# Reading a minibinder's interface with a DUF2442 protein

The target, a DUF2442 domain-containing protein from the Bacteroidota/Chlorobiota group: MYKKLQHSIHKITSVKVVGPYQLDIRFSDNERKLIDFRPVLSREMYAPLRDVTFFNQVTLDKEVHTIVWPNGADFEPTLLYNWEEYKEELIQRARE

The starting binder, 81 residues long: PSERERIIERLLQENRELIGEADEEPDEEVVERAISLLERAAENGIIPESEAEKIKRMLQHMTSSEILRFLLRLFRRALNQ

The site includes the target's acidic D61, E63, D74 and E76, along with V64, T66 and V68. The binder meets it mainly through helix 4, with R16 of helix 1 reaching the target's E63. All structures and binding effects here are computed, and none has been measured. Each trial is made on, and compared with, the best design so far.

## The arginines of helix 4

Trial 1. Would the binder bind better or worse after R73->H?

Prediction: Much worse. The binder's R73 forms salt bridges with the target's D61 and D74, hydrogen-bonds to its T66 and rests against its V68. Histidine, shorter and mostly uncharged, probably cannot span both acids, and no reliable pose emerges.

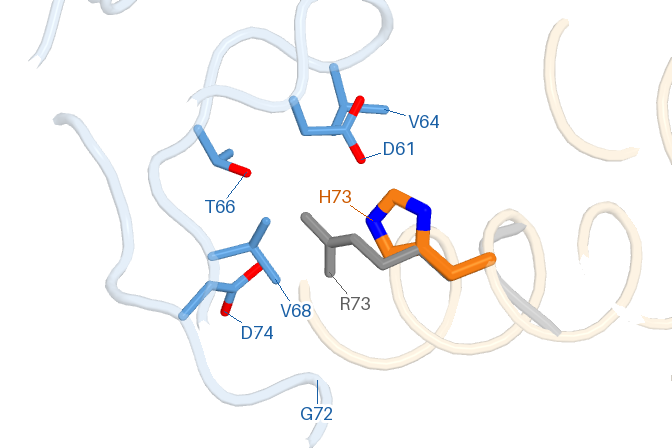
R73->H overlaid on the earlier pose near the target's D61, T66 and D74, with the old side chain gray, the new one orange and target residues blue. The close-ups each come from a single predicted structure, whose polar contacts are dashed; the text goes by what most predictions agree on, which may be fewer bonds.

Trial 2. What does R69->V do to the binder's affinity for the target?

Prediction: Lowers it sharply. The binder's R69 lies across the target's V64 and T66 and pairs with its D74 and E76. Valine offers neither that reach nor that charge, which may be why the binder's placement becomes uncertain.

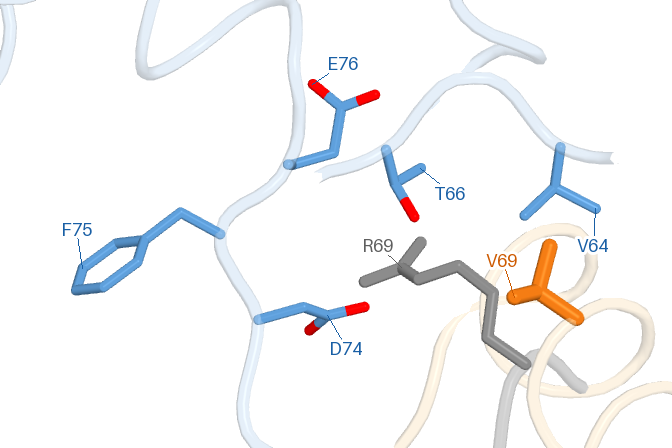
R69->V with the target's V64, T66, D74 and E76.

Trial 3. Is R76->Q likely to make the binder stickier toward the target?

Prediction: No, likely far less sticky. The binder's R76 bridges the target's D61 and E63. Glutamine can hydrogen-bond but cannot form salt bridges, and the model finds no convincing complex.

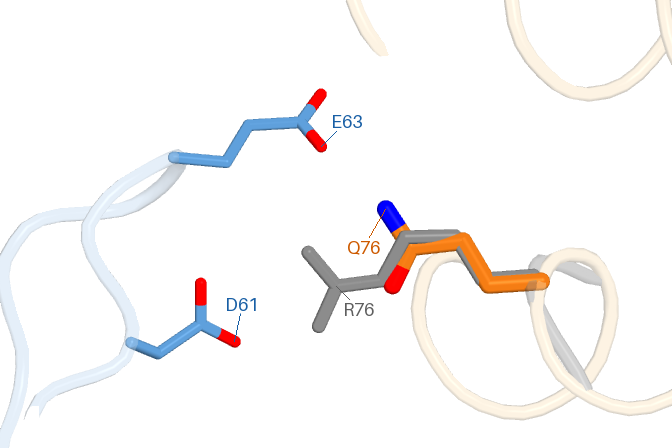
R76->Q on the earlier pose, beside the target's D61 and E63.

Trial 4. Are I19->V, E24->D and R76->Q together neutral as far as binding goes?

Prediction: No, they are very detrimental. On the binder's helix 1, I19 only grazes the target's V64, and E24 its K4. The pose is again unresolved, and R76->Q, which does that alone, is enough to explain it.

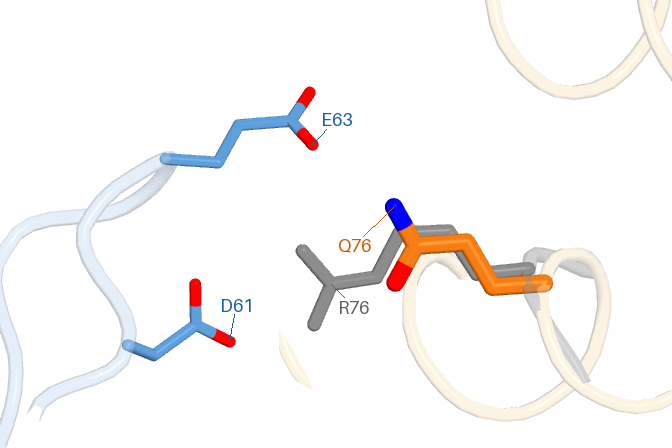
R76->Q from this combination, overlaid on the earlier pose by the target's D61 and E63.

Trial 5. Would the binder fare better or worse after R76->D?

Prediction: Far worse, apparently. Aspartate puts a negative charge where arginine paired with the target's D61 and E63, and no dependable pose results. Since neutral glutamine also fares badly, losing the arginine seems sufficient even without repulsion.

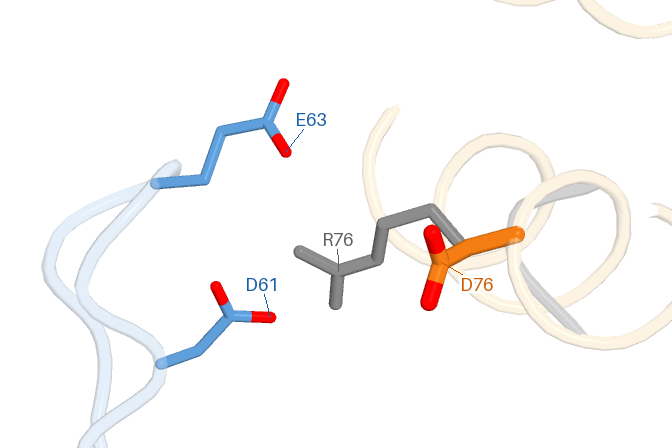
R76->D placed on the earlier pose with the target's D61 and E63.

## Where the loop enters helix 4

Trial 6. What does T63->S do to the expected affinity?

Prediction: Raises it. The binder's T63, in the loop before helix 4, has no lasting contact with the target. Serine drops a methyl group and just brushes the target's E76, too little to explain the gain. The mutation is carried forward.

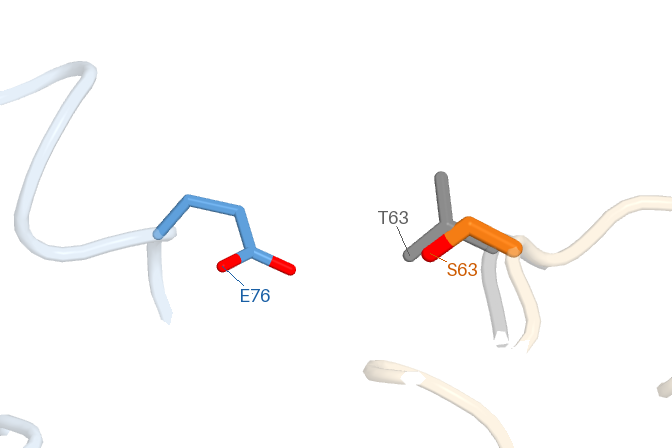
T63->S near the target's E76.

Trial 7. Is E66->Q likely to make the binder stickier?

Prediction: Yes, likely stickier. The binder's E66 sits at the edge of the target's E76, acid near acid. Glutamine removes the charge and hydrogen-bonds to the backbone of the target's D74, while the binder's F70 settles against the target's G72. Less repulsion and a closer fit plausibly both help. Q66 is kept.

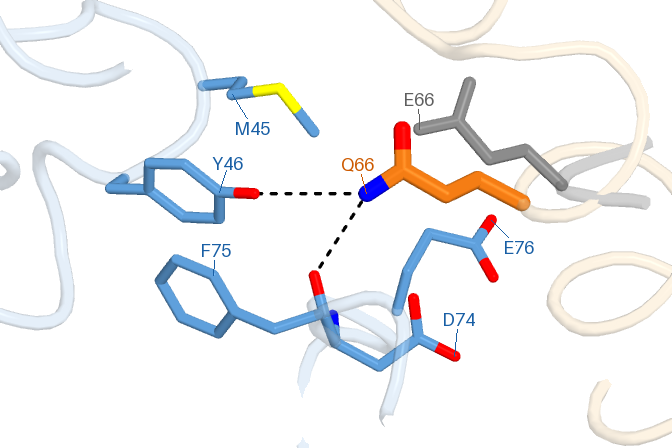
E66->Q with the target's Y46, D74 and E76.

## The face of helix 4 and neighboring helices

Trial 8. Is R73->D a neutral change for binding?

Prediction: No, it is severely detrimental. An acid replaces the arginine between the target's D61 and D74, and the binder has no trustworthy placement. As with histidine, the long cation seems to be missed, and here repulsion may add to the loss.

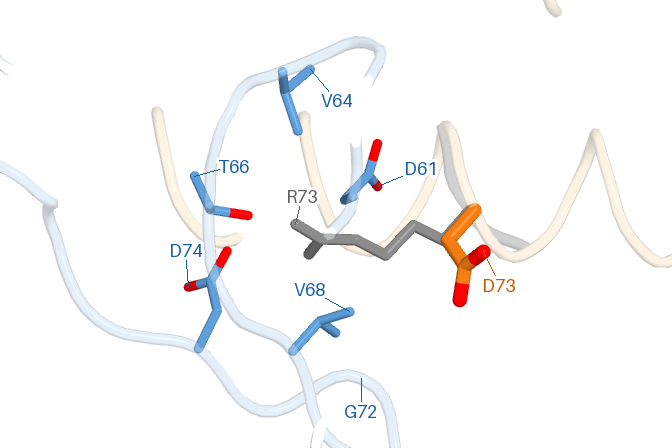
R73->D superimposed on the earlier pose, by the target's D61, T66 and D74.

Trial 9. Would binding be better or worse after E24->D, L72->F and R76->K?

Prediction: Much worse. The binder's E24 has no regular partner, its L72 leans on the target's E63, and its R76 pairs with the target's D61 and E63. No clear pose survives. Lysine keeps the charge but lacks arginine's broad tip, and phenylalanine adds bulk; the blame cannot be divided.

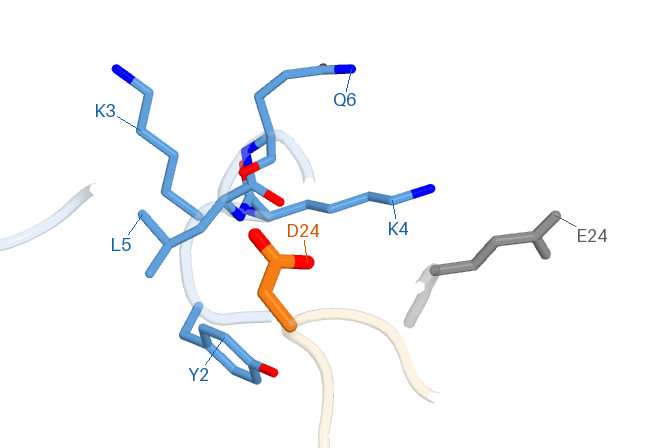
E24->D laid over the earlier pose, near the target's K3, K4 and L5.

Trial 10. What does L72->R do to affinity?

Prediction: Lowers it greatly. A cation beside the target's E63 might look attractive, yet the arginine only skims E63 and V64, where leucine packed against E63. The binder's R16 loses its salt bridge to E63, and its R69 and R73 lose the target's T66. New contacts, from the binder's M58 and M62 to the target's M45 and from its R73 to the target's G72 backbone, do not compensate. Leucine may help seat the helix so that the existing arginines reach their partners.

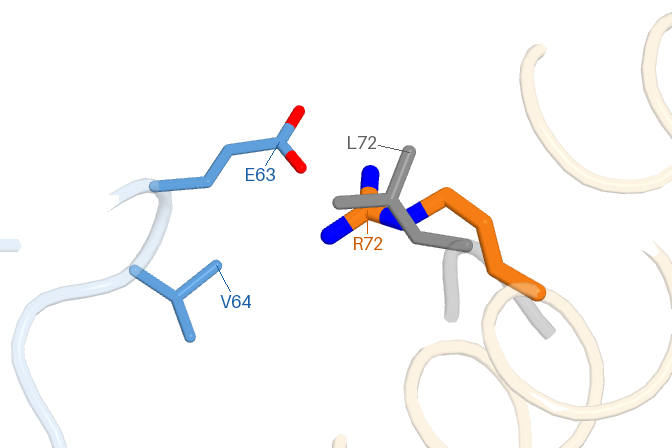
L72->R beside the target's E63 and V64.

Trial 11. Is H61->D likely to make the binder stickier?

Prediction: No, likely about the same. The binder's H61, on helix 3, lightly touches the target's M45. Aspartate also approaches the target's R43 but forms no salt bridge. The mutation is not adopted in this trial.

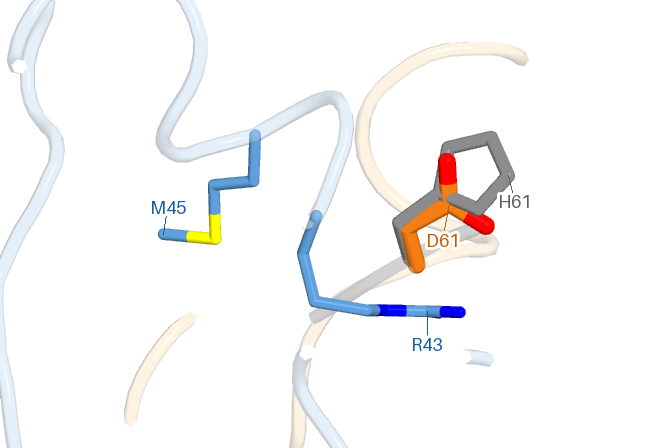
H61->D with the target's R43 and M45.

Trial 12. Is R73->G neutral as far as binding goes?

Prediction: No, it is highly detrimental. Glycine removes the side chain that reaches the target's D61, D74, T66 and V68, and may loosen the helix too. The model cannot place the binder with confidence. With histidine, aspartate and glycine alike, the common thread appears to be the missing arginine.

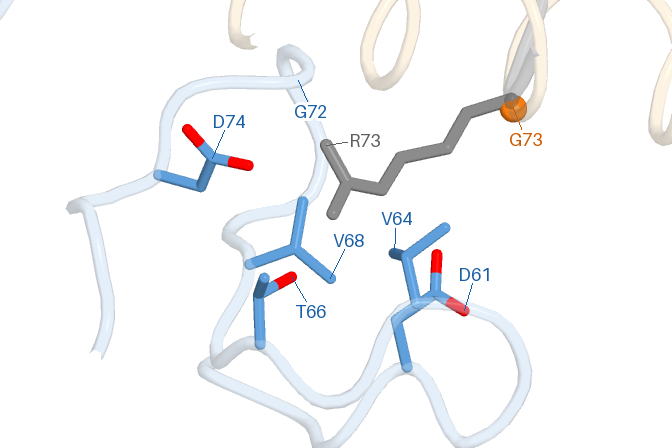
R73->G set on the earlier pose among the target's D61, T66, V68 and D74.

## The rim of the site and helix 4

Trial 13. Would the binder bind better or worse after E25->L, H61->D and S65->N?

Prediction: Better. The binder's loop position 25 makes no steady contact as either residue, and its new D61 only grazes the target's R43 and M45. On helix 4, N65 gives up serine's hydrogen bond to the target's E76 and stays in faint contact. Elsewhere, the binder's D23 now hydrogen-bonds to and packs against the target's H7. H61->D alone changed little, but the contacts do not reveal which mutation helps. All three are carried forward.

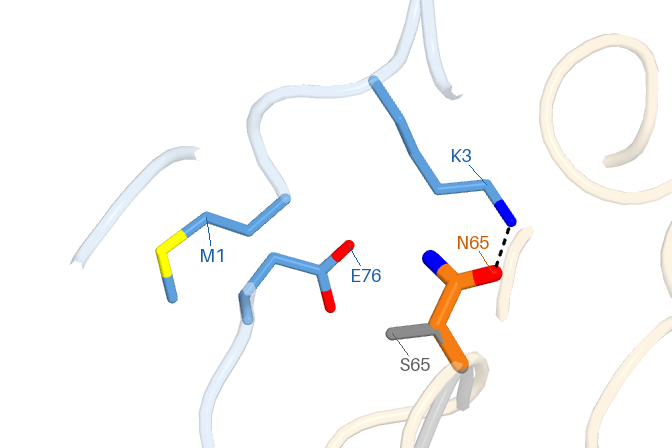
S65->N with the target's M1, K3 and E76.

Trial 14. What do D61->L, Q66->H and L72->D do to affinity?

Prediction: They lower it steeply. The binder's D61 is peripheral, but its Q66 now hydrogen-bonds to the target's Y46 as well as the D74 backbone, and its L72 lies against the target's E63. No credible pose is found. Histidine may miss those bonds, and aspartate would face another acid, though neither effect is isolated.

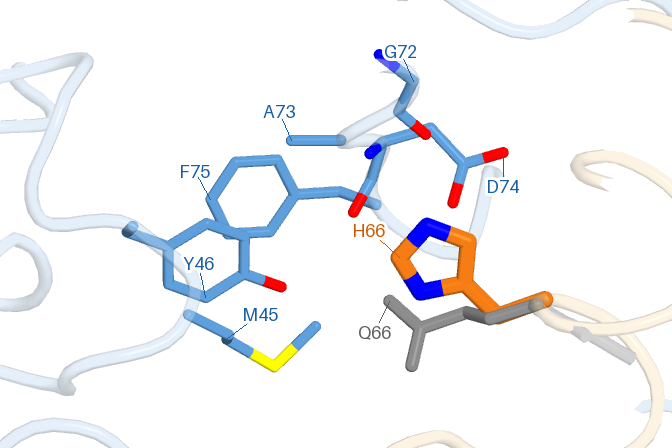
Q66->H overlaid on the earlier pose near the target's Y46 and D74.

Trial 15. Are D23->N, R69->N and F70->T likely to make the binder stickier?

Prediction: No, likely less sticky. The binder's N69 still touches the target's V64 but loses its T66 and both salt bridges, to D74 and E76. The binder's T70 hardly reaches the target's G72, which phenylalanine covered, and N23 holds the target's H7 only by a backbone hydrogen bond. The binder's Q66 trades its bond to the target's Y46 for another to D74. The lost salt bridges are a plausible cause, given R69->V, but all three mutations may contribute.

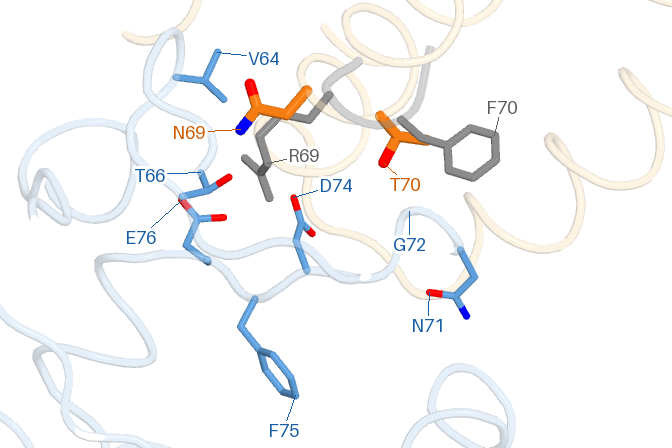
R69->N and F70->T with the target's V64, G72, D74 and E76.

Trial 16. Are D23->Q, R69->Y and L72->K a neutral set of changes?

Prediction: No, they are strongly detrimental. They replace the binder residues that contact, in turn, the target's H7, its D74 and E76, and its E63, leaving the pose undetermined. Tyrosine lacks arginine's charge, and lysine recalls L72->R, so either could account for the drop.

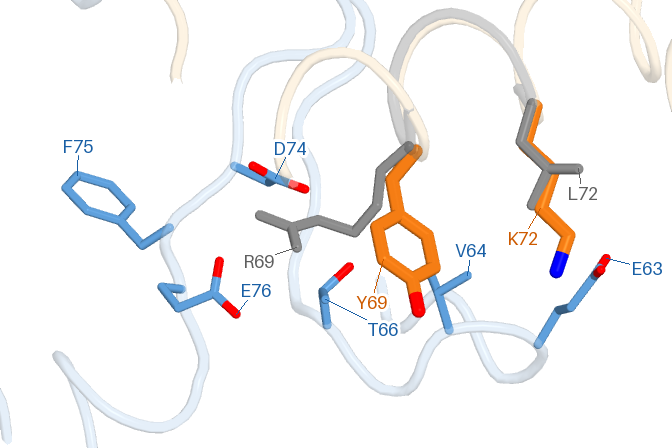
R69->Y and L72->K on the earlier pose, by the target's E63, D74 and E76.

Trial 17. Would binding be better or worse after F70->D?

Prediction: Far worse. The binder's F70 lies against the target's G72, where the absence of a side chain leaves backbone open to a flat ring. Small, charged aspartate probably cannot cover that surface, and no reliable complex is modelled.

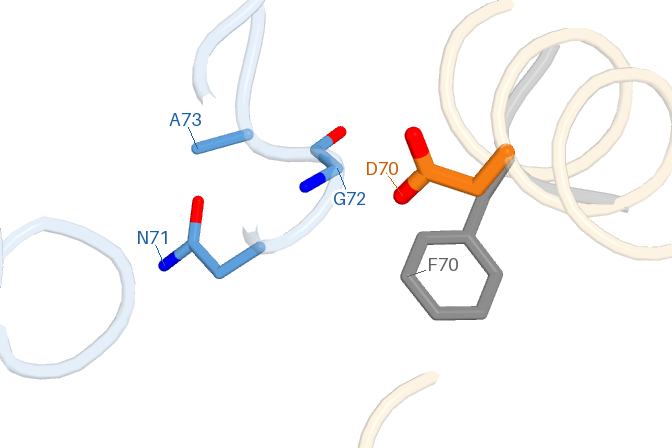
F70->D placed on the earlier pose beside the target's N71, G72 and A73.

Trial 18. What does D23->Y do to affinity?

Prediction: Nothing meaningful; it holds about steady. Tyrosine gives up aspartate's hydrogen bond and packing with the target's H7 and merely brushes its K3, K4 and L5. The H7 contact therefore seems dispensable. The binder keeps D23.

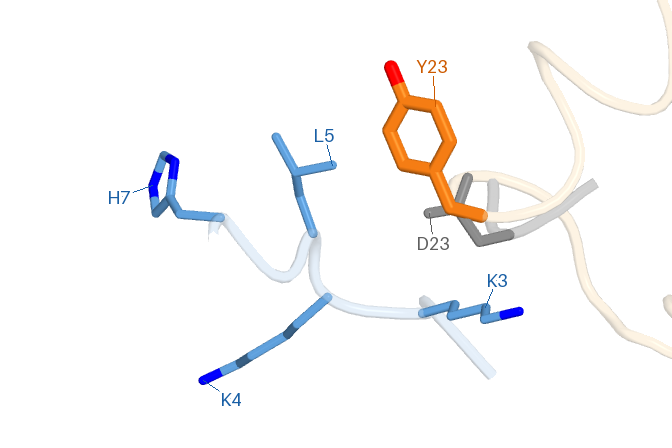
D23->Y with the target's K3, K4, L5 and H7.

Trial 19. Is Q66->E likely to make the binder stickier?

Prediction: No, likely less sticky. The hydrogen bonds to the target's Y46 and D74 backbone give way to a negative charge near its E76. The binder's F70 leaves the target's G72, although its R16 gains packing on the target's E63. This mirrors trial 7 and suggests that the position suits an uncharged amide better than an acid.

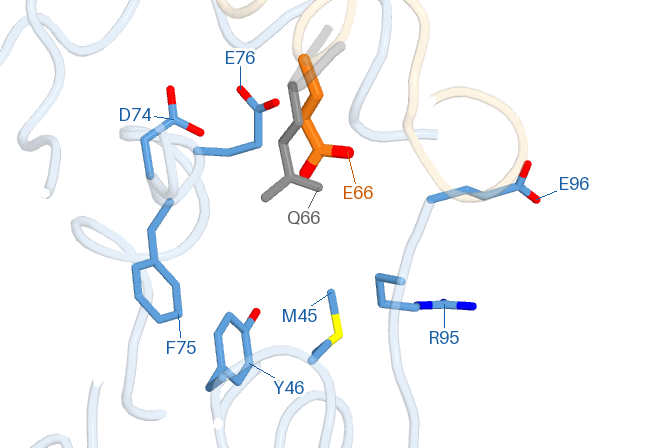
Q66->E with the target's Y46, D74 and E76.

## The interface as a whole

The best design overall comes from trial 13 and carries E25->L, H61->D, T63->S, S65->N and E66->Q. It is predicted to bind far better than the start, with a confidently modelled interface.

Its sequence: PSERERIIERLLQENRELIGEADELPDEEVVERAISLLERAAENGIIPESEAEKIKRMLQDMSSNQILRFLLRLFRRALNQ

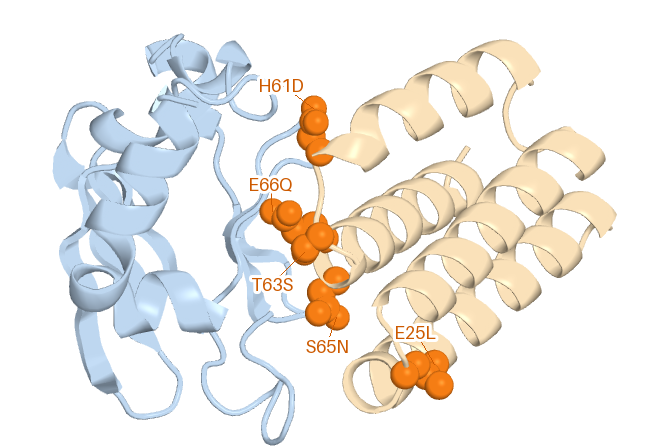
The final complex, with the target pale blue, the binder pale orange and side chains that differ from the start as orange spheres.

The predictions favor three arginines on binder helix 4, each spanning two target acids: R69 for D74 and E76, R73 for D61 and D74, and R76 for D61 and E63. The binder's R16 adds a salt bridge to E63, though it was never mutated. Around these charges, the models prefer leucine at binder position 72 against the target's E63, phenylalanine at 70 over its G72, and neutral glutamine at 66 for its Y46 and D74 backbone. Serine at binder position 63 is favored for unclear reasons, while positions 23 and 61 appear more tolerant.

The predictions argue against replacing the three arginines or putting acids at binder positions 66, 70, 73 or 76. Nor do they reward positive charge everywhere: at binder position 72, the nonpolar leucine is expected to serve far better than another arginine.